# Mutating a nanobody against Colwellia Rof

The target was the transcriptional antiterminator Rof from Colwellia.

Target sequence: MANNISCDAHDYFEIVCMRRSLIKVTSKDNKIYHGIATDIKLVEKQEYLQISDDIKTEQLLLSEVKTLEALGNTIAQHNFSITW

Starting nanobody, numbered sequentially along the chain: EVQLVESGGGVVQPGGSLRLSCAASGFTISDGSMYWYRQAAGIERELIASIDDDGLTFYVDSVKGRFTISRDNSENTMYLQMNSLRAEDTGLYYCAKSEPVSGPPDGFTLIQLYWGQGTLVTVSS

The two are predicted to dock like this:
Amino acid sequence: MANNISCDAHDYFEIVCMRRSLIKVTSKDNKIYHGIATDIKLVEKQEYLQISDDIKTEQLLLSEVKTLEALGNTIAQHNFSITW
Amino acid sequence: EVQLVESGGGVVQPGGSLRLSCAASGFTISDGSMYWYRQAAGIERELIASIDDDGLTFYVDSVKGRFTISRDNSENTMYLQMNSLRAEDTGLYYCAKSEPVSGPPDGFTLIQLYWGQGTLVTVSS
């Protein structure tokens, strides 16, 4: 089936970037990414989540995300898990 | 009831080592993700390490290679081994457990954090 992300799913990626949350992302191939959500980038008509630590930046296709966890926030309402 | 009790903090010299413990009750530590946070004076808590239910670990860059998170399921206890301690590692160290809260069946789950009381680590020469 199609792996398009919904409008609601896109909002969660935007929110973690706006808050600069520490995130744990599990991709559909079960790789784990940890870091600060910093941006959503459009490259060749595909959207990528940009995940940064101090020096390095990684990018992961939004359509490849299985689970997004927002962690490390002391405000409870900012921590969540969503699976697609 | 979920309870987390940290211990093992103390005063050490730079380059020294400490092992922190987080004794858990009310849940099985291998069933979910657990975390270590630290809080230096005057700033908000920061996540420093986590271990998930598969045993996969994450460390922030400032502690990578020096700190090791682990758990002992038979003792229901999580540990943080801290080596090569530096003055900037001084602070209160908290363990935490994230727990999903019941939510709509659309794959979205709010997460509740359970915190321990904290244990103080002071690194000074």

All structures and effects on binding were computational predictions, and none was tested experimentally.

## Design 1: F58->M, L110->F, L113->S

The starting nanobody served as the first template. Its CDR2 residue F58 rested against target L22, while in CDR3, L110 grazed target Q77, N79 and F80, and L113 grazed target N73 and N79.

The three mutations were predicted to impair binding. The variant could not be placed reliably on Rof, so its contacts were unknown. Trading a flat ring for flexible methionine may have loosened the packing, but no mutation was isolated.

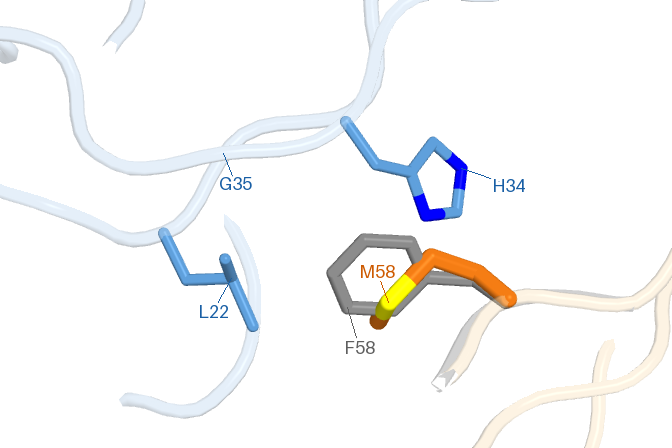
F58->M, overlaid on the template's pose near target L22, H34 and G35, with the old side chain gray, the new one orange and target residues blue. Dashes in these pictures mark polar contacts in a single prediction; a bond that most other predictions lack is treated as absent in the text.

## Design 2: S30->N, M34->S, T109->I

CDR1 residues S30 and M34 had no consistent target contact, while T109 in CDR3 shared a backbone hydrogen bond with target S81.

Predicted binding was essentially unchanged, and the template stayed. I109 kept the bond, plausibly because isoleucine, like threonine, is beta-branched and suits an extended backbone.

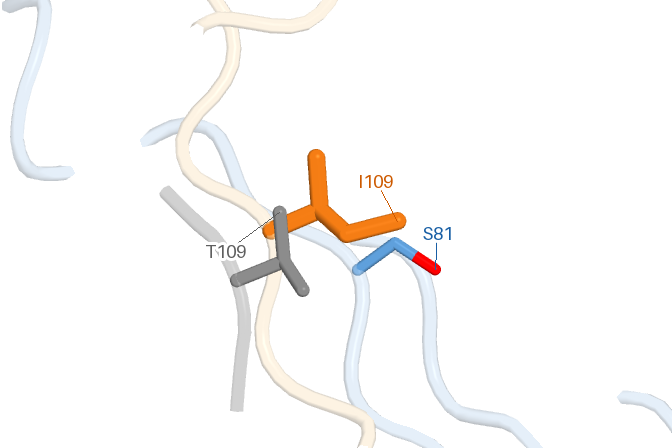
T109->I beside target S81.

## Design 3: S50->K, L110->V, L113->W

S50 in CDR2 lightly touched target H34, and the two CDR3 leucines skimmed the surface around target N79.

This design underperformed in silico and was set aside. It had no dependable binding pose. Lysine and tryptophan could have crowded the interface, though there were no contacts to support that inference.

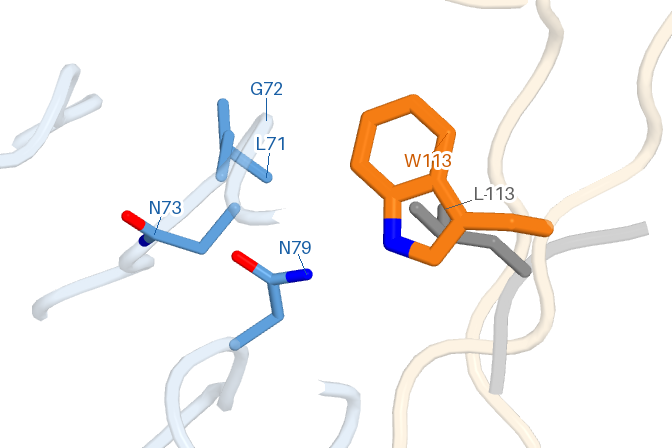
L113->W near target L71, G72, N73 and N79.

## Design 4: S33->P, G107->S, L110->M, L113->F

G107 in CDR3 formed a backbone hydrogen bond with target T83. S33 in CDR1 had no regular partner, and both leucines made only marginal contact.

Predicted binding was reduced, so the template was retained. The modeled arrangement was too uncertain to explain why, although adding a proline and removing a glycine both restrict the shapes a loop can take.

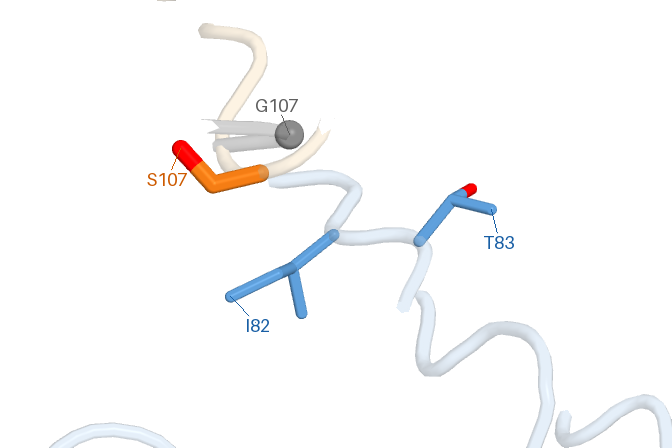
G107->S near target I82 and T83.

## Design 5: Y35->L, S50->F, F58->H, I111->A

Y35 in CDR1 lay against target L71, S50 brushed target H34, and F58 met target L22. I111 in CDR3 lay across target N79, F80 and S81, with a backbone hydrogen bond to N79.

The combination was predicted to impair binding and was dropped. No trustworthy pose emerged. Shrinking three packing residues probably removed useful nonpolar surface, but the added bulk at position 50 could also have contributed.

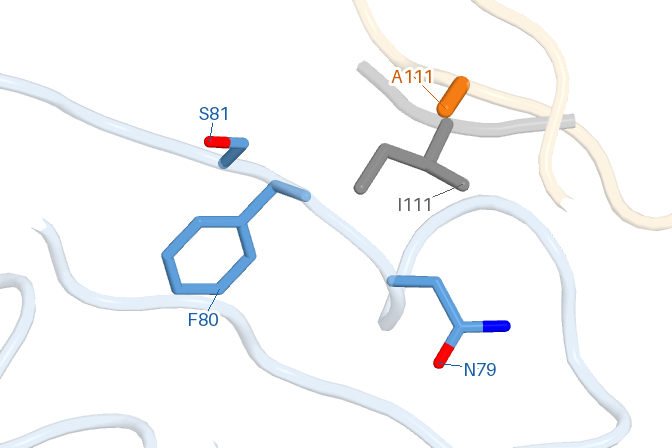
I111->A, overlaid on the template's pose beside target N79, F80 and S81.

## Design 6: Y35->R

This single mutation replaced the tyrosine that leaned on target L71.

It underperformed the template in silico and was not kept. Although the new contacts could not be determined, the loss traced to position 35. A charged, flexible arginine was presumably a poor substitute for an aromatic ring beside a leucine.

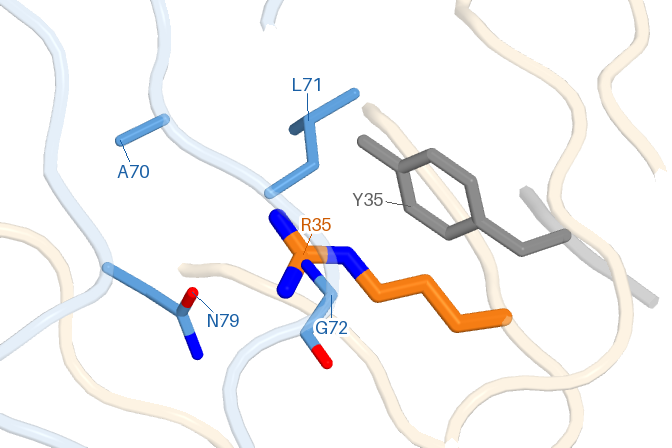
Y35->R near target A70, L71, G72 and N79.

## Design 7: P100->K, P105->V, Q112->E

None of these three CDR3 residues had a persistent contact with Rof.

The mutations left predicted binding about the same and were not adopted. K100 formed a salt bridge with target E69. The cost of taking those charges out of water may have offset their attraction, or the other mutations may have cancelled a gain.

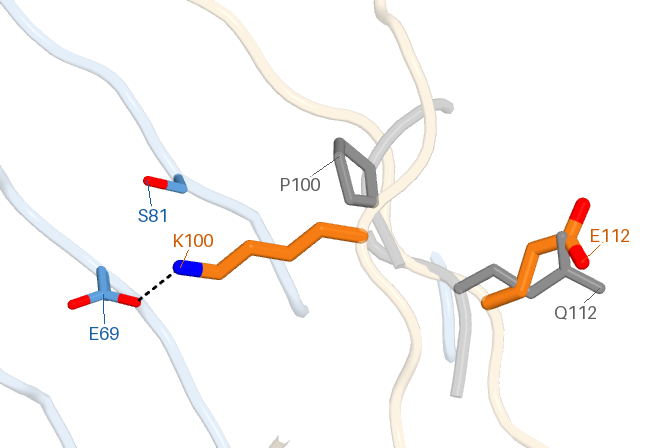
P100->K and Q112->E with target E69 and S81.

## Design 8: Q112->L

Q112, which lacked a stable partner on Rof, was mutated alone.

The change was predicted to improve binding, and this design became the template. L112 settled against target A76, in a helix, and binder L110 now packed against target Q77. Leucine likely suited the alanine's methyl group better than polar glutamine or the glutamate of design 7.

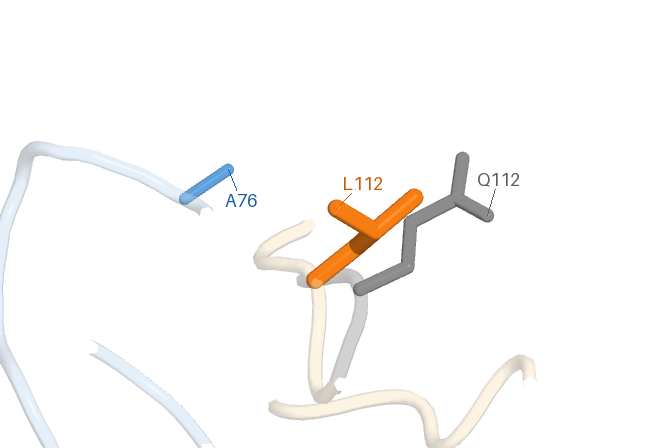
Q112->L beside target A76.

## Design 9: Y35->H, S50->G, T109->S, L110->H

In the new template, Y35 covered target L71 and G72, and S50 grazed target L22 and H34. T109 bonded to the backbone of target S81, and L110 contacted target Q77.

Predicted binding was sharply reduced, and the template stayed. No reliable pose was found. Polar histidines at two packing positions, along with a more flexible backbone at 50 and 109, were possible causes.

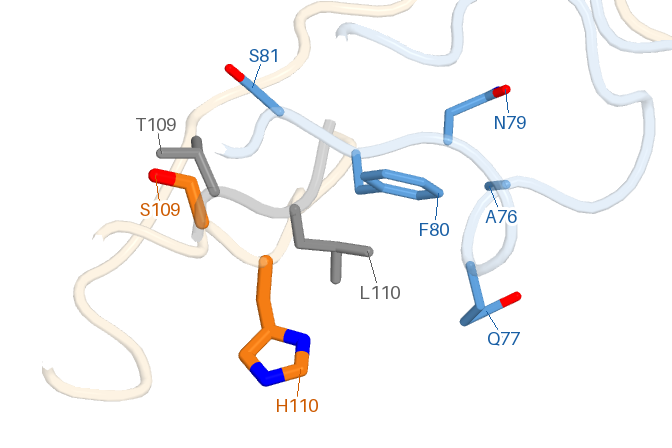
T109->S and L110->H near target A76, Q77, N79, F80 and S81.

## Design 10: D54->G, T57->P, T109->G, I111->Y

In CDR2, binder D54 formed a salt bridge with target K24, and T57 brushed target H34. T109 and I111 paired with the backbone of target S81 and N79, with I111 also packing along that strand.

The design underperformed in silico and was discarded. Both backbone bonds survived, and Y111 contacted target L71, N79 and F80 while hydrogen bonding to target E69. G54 and P57 had no lasting contacts. The lost salt bridge or a looser strand at G109 may have outweighed anything the tyrosine added.

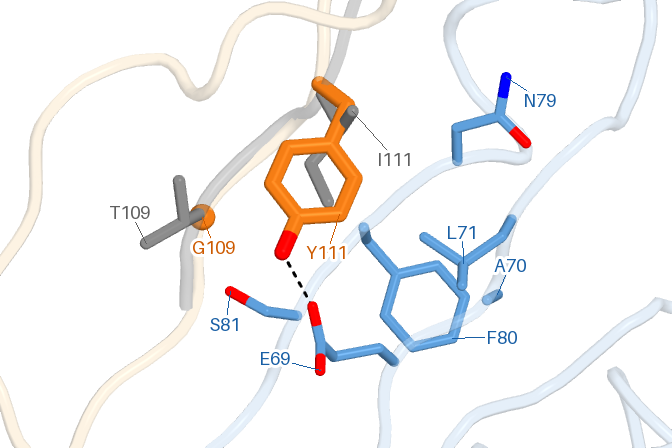
I111->Y and T109->G with target E69, A70, L71, N79, F80 and S81.

## Design 11: Y35->F, F58->T, L110->S, L112->V

All four residues packed against the target: Y35 at L71 and G72, F58 at L22 and I36, L110 at Q77, and L112 at A76.

Together the mutations reduced predicted binding, and none was kept. F35 preserved its packing. T58 retained target L22 and gained packing and a hydrogen bond with target H34, but lost I36. S110 only skimmed target N79, V112 no longer reached target A76, and binder D61 sat near the like-charged target D54. Lost nonpolar contact seemed a likely cause, perhaps compounded by repulsion.

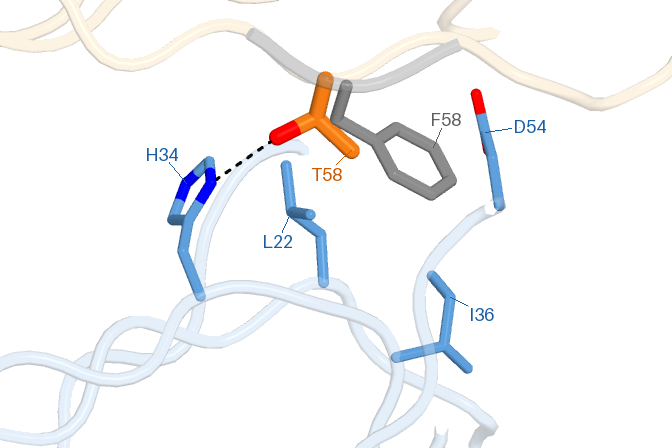
F58->T among target L22, H34, I36 and D54.

## Design 12: Y35->M, Y59->N, G107->Y

Y35 rested on target L71 and G72, Y59 in CDR2 had no consistent partner, and G107 bonded to the backbone of target T83.

These changes were predicted to impair binding, leaving the template in place. Y107 kept its bond and N59 gained a backbone hydrogen bond to target D54. However, M35 only grazed target G72, and binder L110 lost its packing with target Q77, suggesting a looser fit.

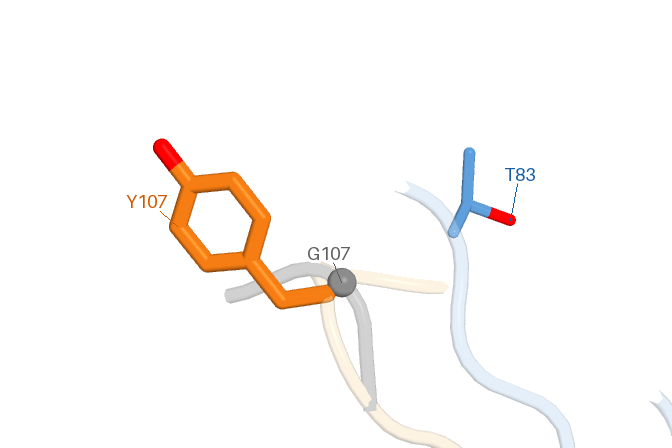
G107->Y beside target T83.

## Design 13: P104->D, P105->R, D106->P, L110->P

CDR3 residues 104 to 106 made no sustained contact with Rof, while L110 lay against target Q77.

This design outperformed the template in silico and replaced it. R105 hydrogen bonded to target Y12, in a helix, while D104 and P106 remained unengaged. P110 only brushed target N79 and F80, so the Q77 contact appeared dispensable. The new bond may have helped, as may a loop shaped by the relocated prolines, but their effects were not separated.

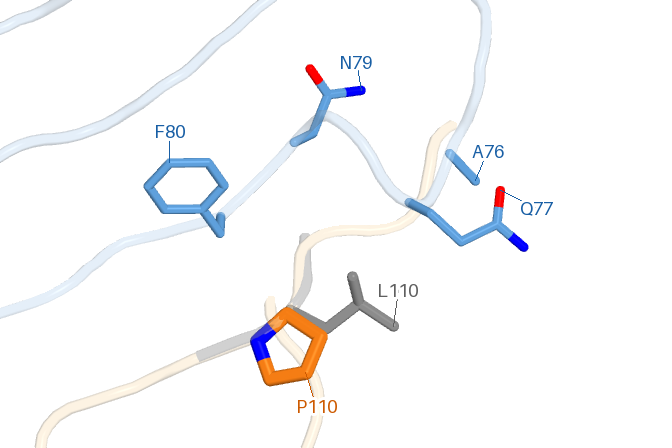
L110->P near target A76, Q77, N79 and F80.

## Design 14: D52->S, G107->W, I111->Q, L113->T

D52 in CDR2 formed a salt bridge with target K24. G107 and I111 bonded to the backbone of target T83 and N79, I111 also packed against N79 and F80, and L113 skimmed target N73 and N79.

Predicted binding was greatly reduced, and the design was dropped. The salt bridge and both backbone bonds disappeared, as did the bond from R105 to target Y12. Q111 still packed, but S52, W107 and T113 made only glancing contact. The pattern suggested that CDR3 had partly peeled away from the target strand.

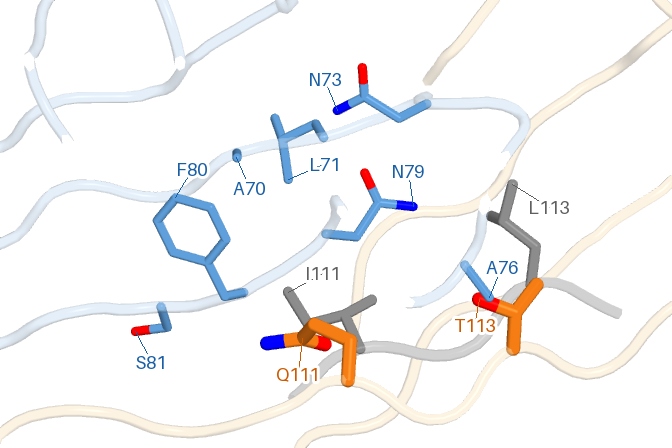
I111->Q and L113->T with target A70, L71, N73, A76, N79, F80 and S81.

## Design 15: S98->A

S98, near the start of CDR3, had no regular contact with Rof.

Predicted binding was effectively unchanged, and the template kept its serine. A98 also found no partner, suggesting that the hydroxyl mattered little to the interface.

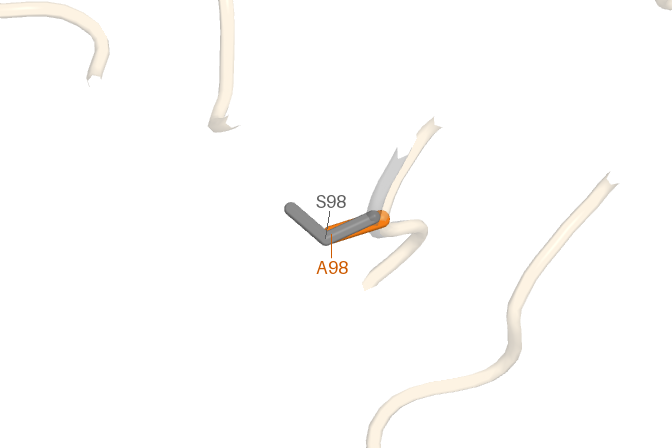
S98->A, with no target residue close enough to be drawn.

## Design 16: G107->Q

G107, the backbone partner of target T83, was this time mutated alone.

The variant underperformed in silico and was not carried forward. Q107 kept the hydrogen bond, so the contacts did not explain the loss. Glycine may have allowed a backbone shape or close approach that side chains hindered, consistent with the designs carrying serine, tyrosine or tryptophan here.

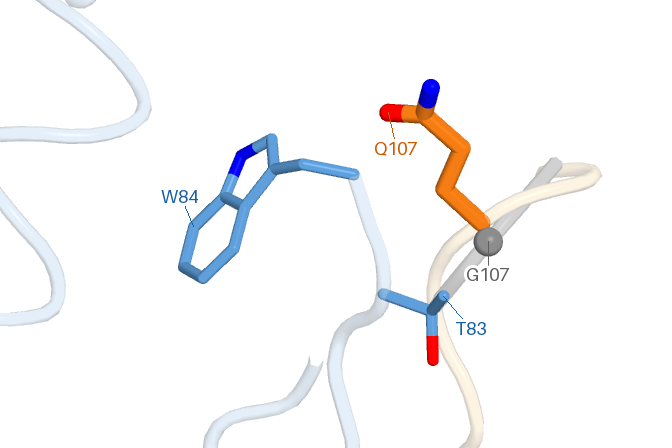
G107->Q near target T83 and W84.

## Design 17: R105->Q, T109->E, I111->V

R105 hydrogen bonded to target Y12. Besides their backbone bonds, T109 packed against target S81 and I111 against target N79 and F80.

The set was predicted to impair binding, and the template stayed. Q105 lost the Y12 bond and merely brushed target T83, while E109 kept its backbone bond but lost its packing. V111 preserved its contacts, and binder V101 gained one with target S81. The losses at 105 and 109 were the likelier explanation.

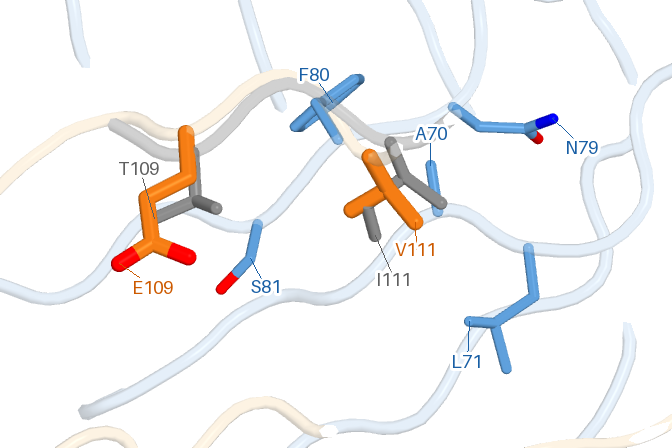
I111->V and T109->E near target A70, L71, N79, F80 and S81.

## Design 18: I29->V, G32->Y, S102->P

I29 and G32 in CDR1 and S102 in CDR3 all lacked stable target contacts.

Predicted binding was improved, and all three mutations were adopted. The new residues did not engage Rof either, so their contacts offered no explanation. Replacing a glycine and adding a proline may have steadied the loops.

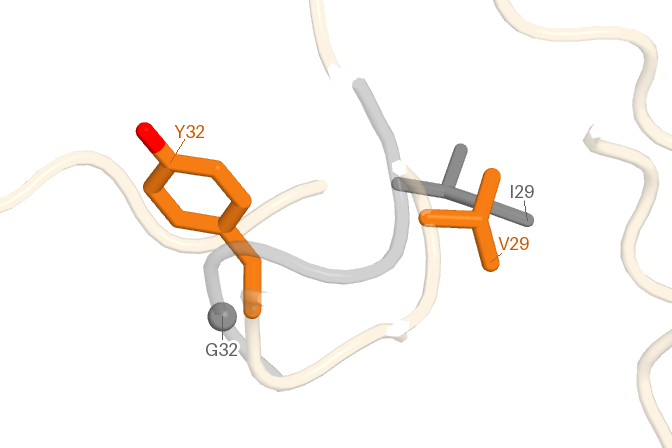
I29->V and G32->Y, with no target residue close enough to be drawn.

## The final design

Design 18 was the best overall and far outperformed the starting nanobody in silico, with moderate confidence in its modeled interface. It carried I29->V, G32->Y, S102->P, P104->D, P105->R, D106->P, L110->P and Q112->L.

Final sequence: EVQLVESGGGVVQPGGSLRLSCAASGFTVSDYSMYWYRQAAGIERELIASIDDDGLTFYVDSVKGRFTISRDNSENTMYLQMNSLRAEDTGLYYCAKSEPVPGDRPGFTPILLYWGQGTLVTVSS

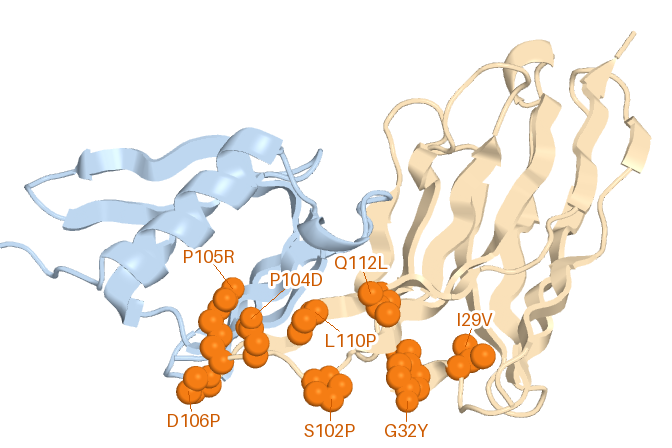
The final complex, with the target pale blue, the binder pale orange and side chains that differ from the start as orange spheres.

## What the predictions favored against Rof

The predictions favored a CDR3 that paired with the target strand from N79 to T83 through the backbones of binder residues 107, 109 and 111. Glycine was preferred at 107, a beta-branched threonine or isoleucine appeared suitable at 109, and nonpolar I111 covered target N79 and F80. Aromatic F108, never mutated, lay against target Y12, F80 and I82, while R105 offered Y12 a hydrogen bond. Leucine at 112 improved predicted binding by itself, although its contact with target A76 was not among those of the final model. Prolines at 102, 106 and 110 arrived in favorable combinations, without individual proof of benefit.

Elsewhere, the favored design held aromatic Y35 and framework Y37 against the target loop from G72 to T74, with F58 on target L22 and I36 and L56 on target H34. Its acidic D52, D53 and D54 formed salt bridges with target K24, and its K64 paired with target D54.

The clearest things to avoid were arginine at 35 and a side chain at 107. Combinations that shrank the nonpolar packing residues or removed an aspartate facing target K24 also reduced predicted binding, and new hydrogen bonds elsewhere did not make up for such losses.